Fitting an antibody Fv to the PpiC domain of yeast Ess1

This site on Ess1, a peptidyl-prolyl isomerase from Saccharomyces cerevisiae, posed a problem of mixed chemistry. An antibody had to cover a partly hydrophobic pocket while accommodating both basic and acidic side chains around it.

The target sequence was: PVRVRCLHILIKHKDSRRPASHRSENITISKQDATDELKTLITRLDDDSKTNSFEALAKERSDCSSYKRGGDLGWFGRGEMQPSFEDAAFQLKVGEVSDIVESGSGVHVIKRVG

The starting heavy and light variable domains were: VH: EVQLVQSGAEVKKPGSSVKVSCKASGGDFYDITISWVRQAPGQGLEWMGVIYPVFDDANYAQKFQGRVTITADESTSTAYMELSSLRSEDTAVYYCARRDLGFSRGEYWGQGTLVTVSS VL: NFMLTQPHSVSESPGKTVTISCTRSSGNNIRSLVQWYQQRPGSAPTTVIYENDKRPSGVPDRFSGSIDSSSNSASLTISGLKTEDEADYYCQSRDRSLNVRVFGGGTKLTVL

All structures and binding outcomes here were computed, and none was measured at the bench. Antibody residues are marked heavy or light and numbered sequentially along each chain. Each trial was built on and compared with the reference, meaning the best design so far.

The first trial combined heavy L101P and F103L with light R101W. Heavy L101 had rested against target E80, which heavy F103 grazed, and light R101 had hydrogen-bonded to the backbone of target G79. The variant's predicted affinity sank far below the reference. The proline met target W75, the leucine brushed target R3, and the tryptophan lay against G79 without the hydrogen bond. Heavy Y52 also left target M81 and Q82, suggesting a disturbance that spread beyond the altered loops.

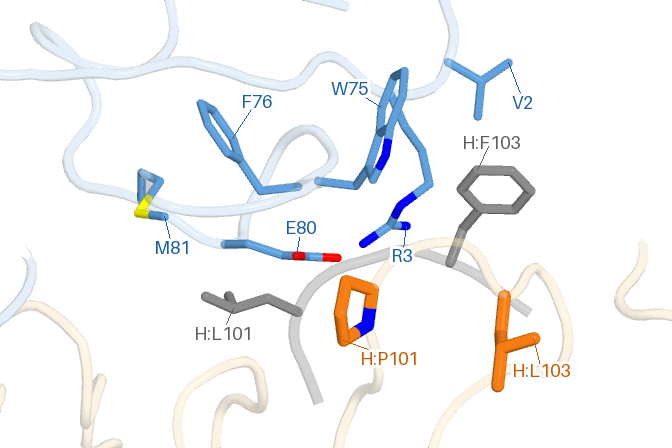
Heavy L101P and F103L near target R3, W75 and E80, with old side chains gray, new ones orange and target residues blue. In every panel, a dashed line is a polar contact in that particular model; the text follows the consensus of the predictions, so the two can differ.

Heavy D28W and G102Y came next, replacing an aspartate paired with target R69 and a glycine whose backbone bonded to target E80. Together they greatly worsened modelled binding. No reliable pose emerged, so lost charge pairing and crowding of heavy CDR3 remained only possible explanations.

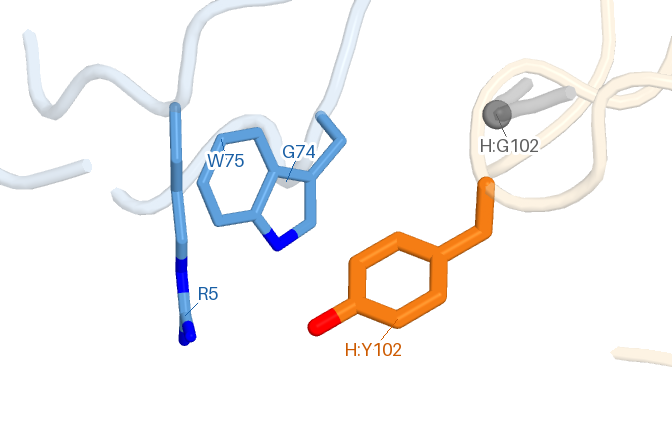
Heavy G102Y near target R5, G74 and W75, with the old binder superimposed on the new pose.

Heavy R99K and L101R changed two residues that both leaned on target E80. This binder was predicted to outbind the reference by a wide margin and took its place. The lysine formed a salt bridge with E80, while the arginine lay across target F76, E80 and M81. Long, positively charged side chains probably suited an acid with hydrophobic neighbours, though this trial could not apportion the gain.

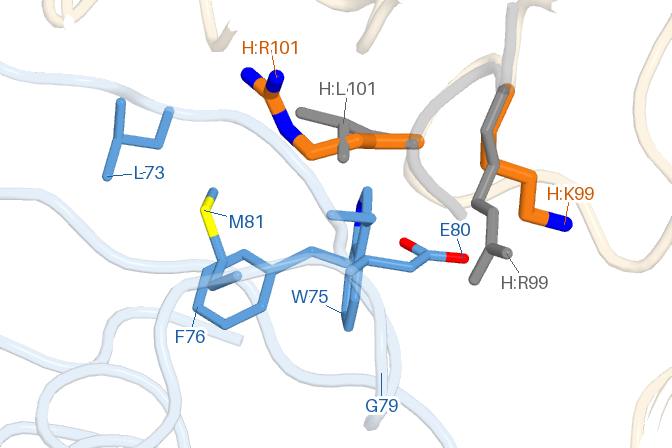
Heavy R99K and L101R beside target F76, E80 and M81.

Heavy T33N and V54L replaced a threonine that skimmed target E80 and a valine seated against target S65, S66 and L73. With both in place, the binder was expected to hold the target as before, and neither was kept. The asparagine bonded to the E80 backbone and the leucine also reached target C64, but lost packing at target Q82 and S105 may have offset this.

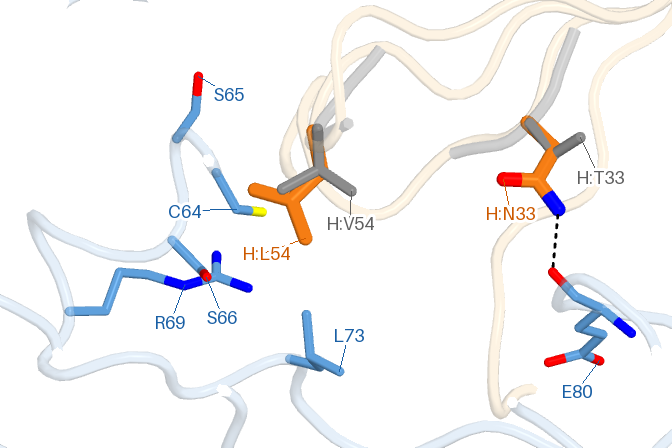
Heavy T33N and V54L with target C64, S65, L73 and E80.

In the fifth trial, heavy Y30S and D31W removed a ring lying on target S65 and a salt bridge to target R69. Predicted affinity fell below the reference. The serine hydrogen-bonded to R69 and the tryptophan covered target R69, L73 and G74, perhaps a poor exchange for a complementary charge.

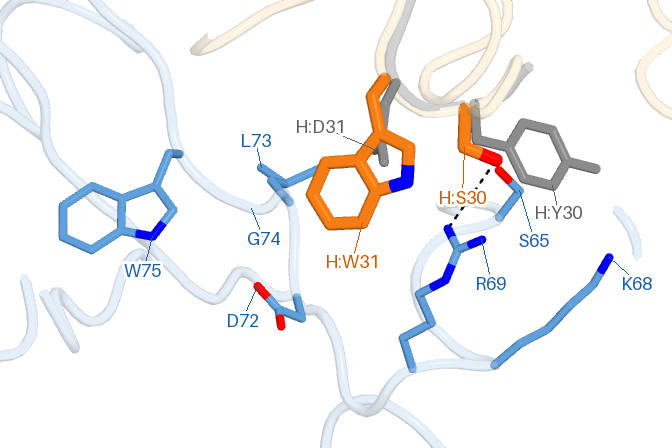
Heavy Y30S and D31W near target S65, R69 and L73.

Heavy Y30L and R101P were then combined with light V100T. The tyrosine had touched target S65, the arginine target F76, E80 and M81, and the valine nothing consistently. The set worsened computed binding severely and gave no dependable pose. Both trials with proline at heavy 101 had now fared badly, possibly because it constrained the loop, although it was not tested alone.

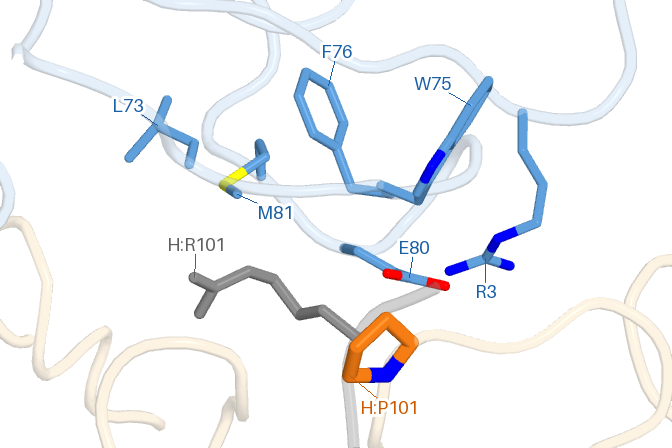
Heavy R101P with target W75, F76, E80 and M81.

Heavy Y30N and light N99D altered residues resting on target S65 and P83, respectively. The resulting binder outperformed the reference in the prediction, and both replacements were carried forward. Heavy N30 only brushed target S65, K68 and R69, light D99 stayed on P83, and heavy E74 gained a salt bridge to target K68. A small shift toward better charge pairing could have accounted for the gain.

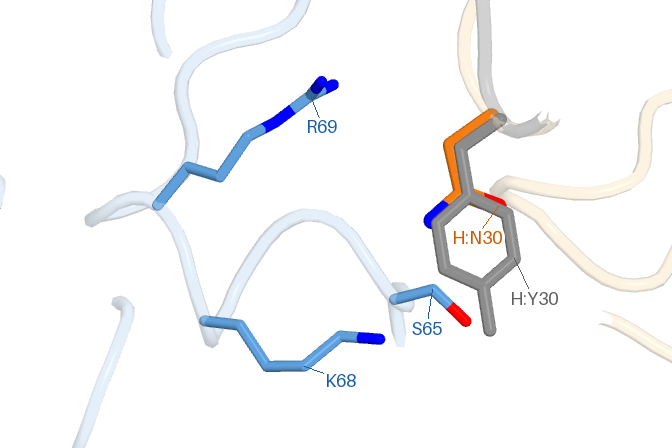
Heavy Y30N beside target S65, K68 and R69.

The eighth trial made heavy D56Q, N59Q and D100H. Heavy D56 had paired with target R18 and bonded through its backbone to target K12, heavy N59 had lain against target R17, and heavy D100 had grazed target E80. With these changes, the modelled binder held far more loosely. Heavy Q59 kept its contact, but Q56 made only glancing ones and H100 none that persisted. The bridges from heavy D28 and D31 to target R69 also vanished, so removing acids may have unsettled binding along the site's basic side.

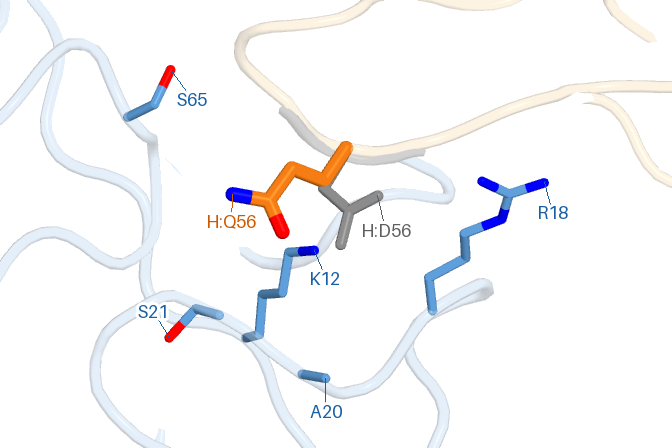
Heavy D56Q near target K12, R18 and S65.

Light I30R and P56A changed residues with no lasting target contact. Predicted affinity stayed level, and the reference stood. Neither new side chain engaged the target, which probably explained the indifference, although light R31 gained a salt bridge to target D87.

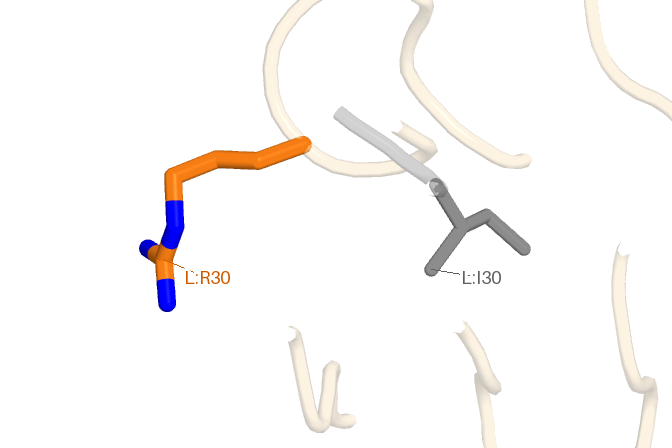
Light I30R, with the old binder superimposed on the new pose and no target residue close enough to draw.

Heavy S104G and light L33Y replaced a serine hydrogen-bonded to target R3 and a leucine against target R78. The pair left computed binding unchanged and was not retained. The glycine scarcely reached R3, but light E51 formed a salt bridge there and the tyrosine still lay on R78, apparently an even trade.

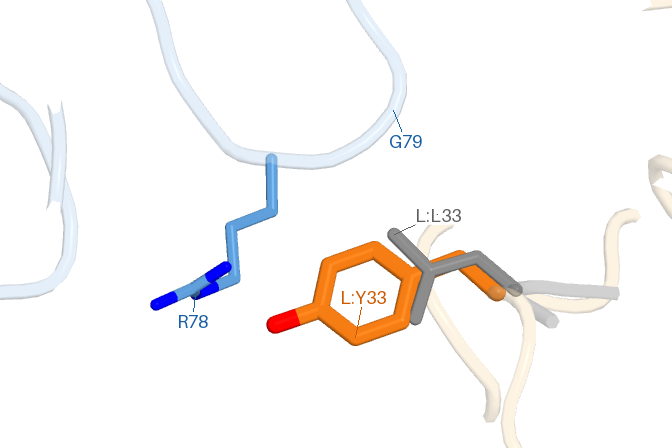
Light L33Y beside target R78 and G79.

Heavy S104G and light L33Y were tried again with light R94Q. That arginine had contacted target G79 and P83, bonded to the target M81 backbone and paired with target E86. This binder was predicted to match the reference, which remained in place. The glutamine merely skimmed G79 and P83, so the arginine seemed dispensable despite its contacts, perhaps because exposed salt bridges barely repay the cost of shedding water.

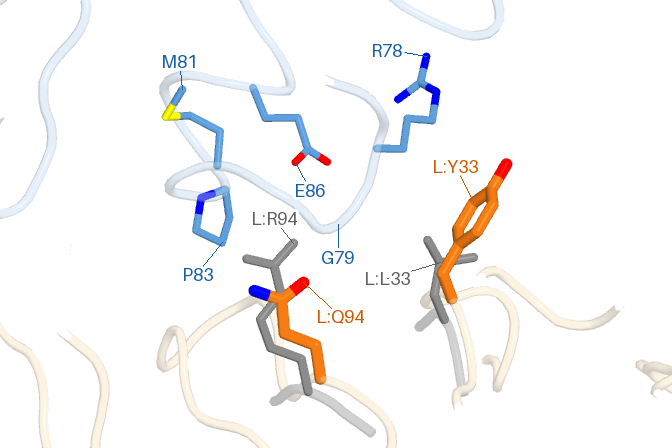
Light R94Q and L33Y with target R78, G79, P83 and E86.

Heavy S104G and light L33Y were next joined by heavy K99R, at the lysine bridged to target E80. The binder was expected to bind as before, and the reference was kept. The arginine preserved both packing and salt bridge. Since either base served at heavy 99, the third trial's gain probably owed more to heavy L101R.

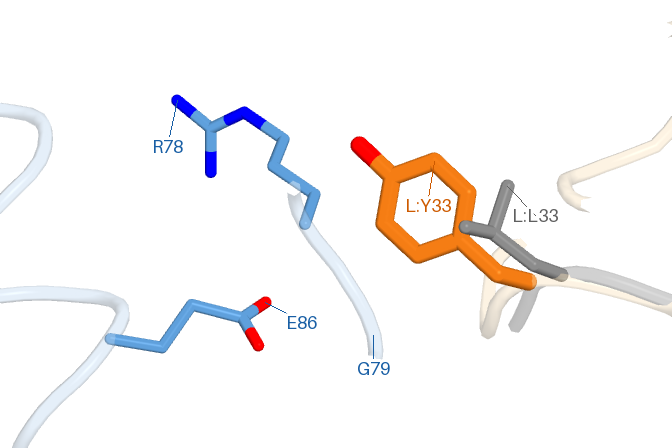
Light L33Y near target R78, G79 and E86.

Heavy T33L and P53V came with light V100T. The threonine had grazed target E80 and the proline target S65, while the light valine had no stable partner. Predicted affinity rose, and this became the reference. Heavy L33 settled against E80, whereas heavy V53 and light T100 made no persistent contact. Heavy R101 gained a bond to the target L73 backbone, and light D99 paired with target R17. Closer packing or loop adjustment may have helped, but no replacement could be credited individually.

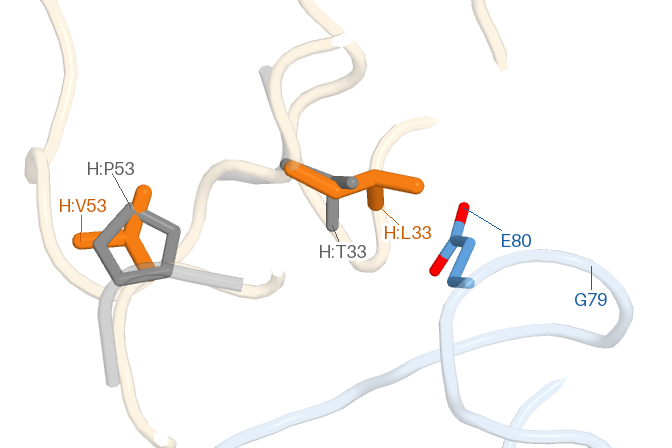
Heavy T33L and P53V with target G79 and E80.

Heavy N30W and Y52V replaced an asparagine lightly touching target S65 and K68 and a tyrosine lying on target M81 and Q82. The pair weakened modelled binding and was dropped. The tryptophan bonded to S65 and spread over target S66, R69 and L73, but the valine only brushed target E80, and heavy D31 lost its bridge to R69. New contact at the rim apparently could not make up for these losses.

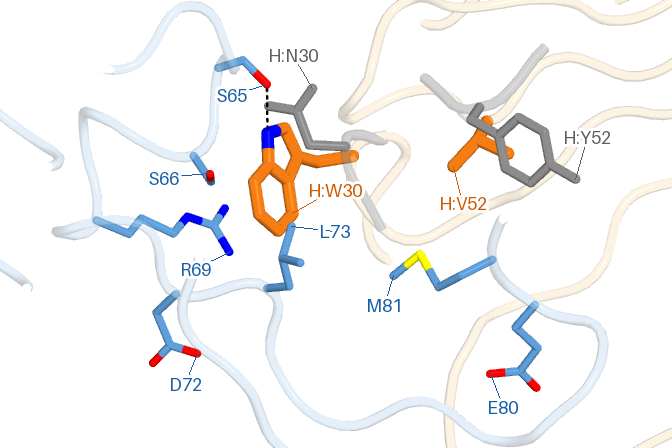
Heavy N30W and Y52V near target S65, R69, E80 and M81.

Heavy N30L was combined with light L33Y and R94Q. The old residues had, respectively, skimmed target S65 and K68, rested on target R78, and engaged target M81, P83 and E86. The binder matched the reference in the prediction and was not adopted. The leucine sat on S65, the tyrosine kept R78 and the glutamine gave up the E86 bridge, again suggesting tolerant positions.

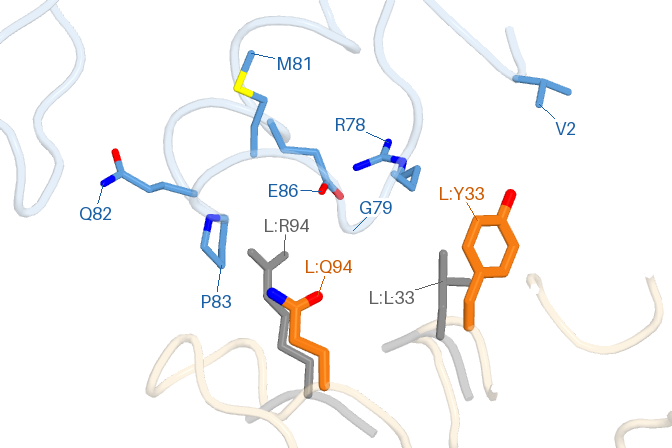
Light R94Q and L33Y beside target R78, M81, P83 and E86.

The best design overall came from the thirteenth trial, carrying heavy Y30N, T33L, P53V, R99K and L101R with light N99D and V100T. It had a confidently modelled interface and was predicted to bind far better than the start.

Its sequence was: VH: EVQLVQSGAEVKKPGSSVKVSCKASGGDFNDILISWVRQAPGQGLEWMGVIYVVFDDANYAQKFQGRVTITADESTSTAYMELSSLRSEDTAVYYCARKDRGFSRGEYWGQGTLVTVSS VL: NFMLTQPHSVSESPGKTVTISCTRSSGNNIRSLVQWYQQRPGSAPTTVIYENDKRPSGVPDRFSGSIDSSSNSASLTISGLKTEDEADYYCQSRDRSLDTRVFGGGTKLTVL

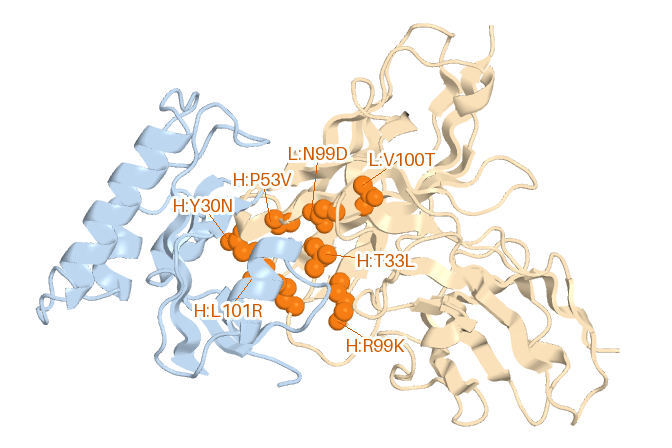
The final complex, with the target pale blue, the binder pale orange and side chains that differ from the start as orange spheres.

The predictions favored surrounding target E80 with lysine or arginine at heavy 99, arginine at heavy 101 and, less certainly, leucine at heavy 33. The best design kept aromatic heavy Y52 and F55 and aliphatic heavy V54 over the patch formed by target C64, L73 and M81. Its acids faced the basic rim, with heavy D28 and D31 at target R69, heavy D56 at target R18, and heavy D57 and light D99 at target R17. Light 33, light 94 and heavy 104 tolerated the alternatives tried. Although the evidence came from combined replacements, the predictions argued against proline at heavy 101, bulk at heavy 102, a small side chain at heavy 52, and trading the acids at heavy 28, 31 or 56 for neutral residues.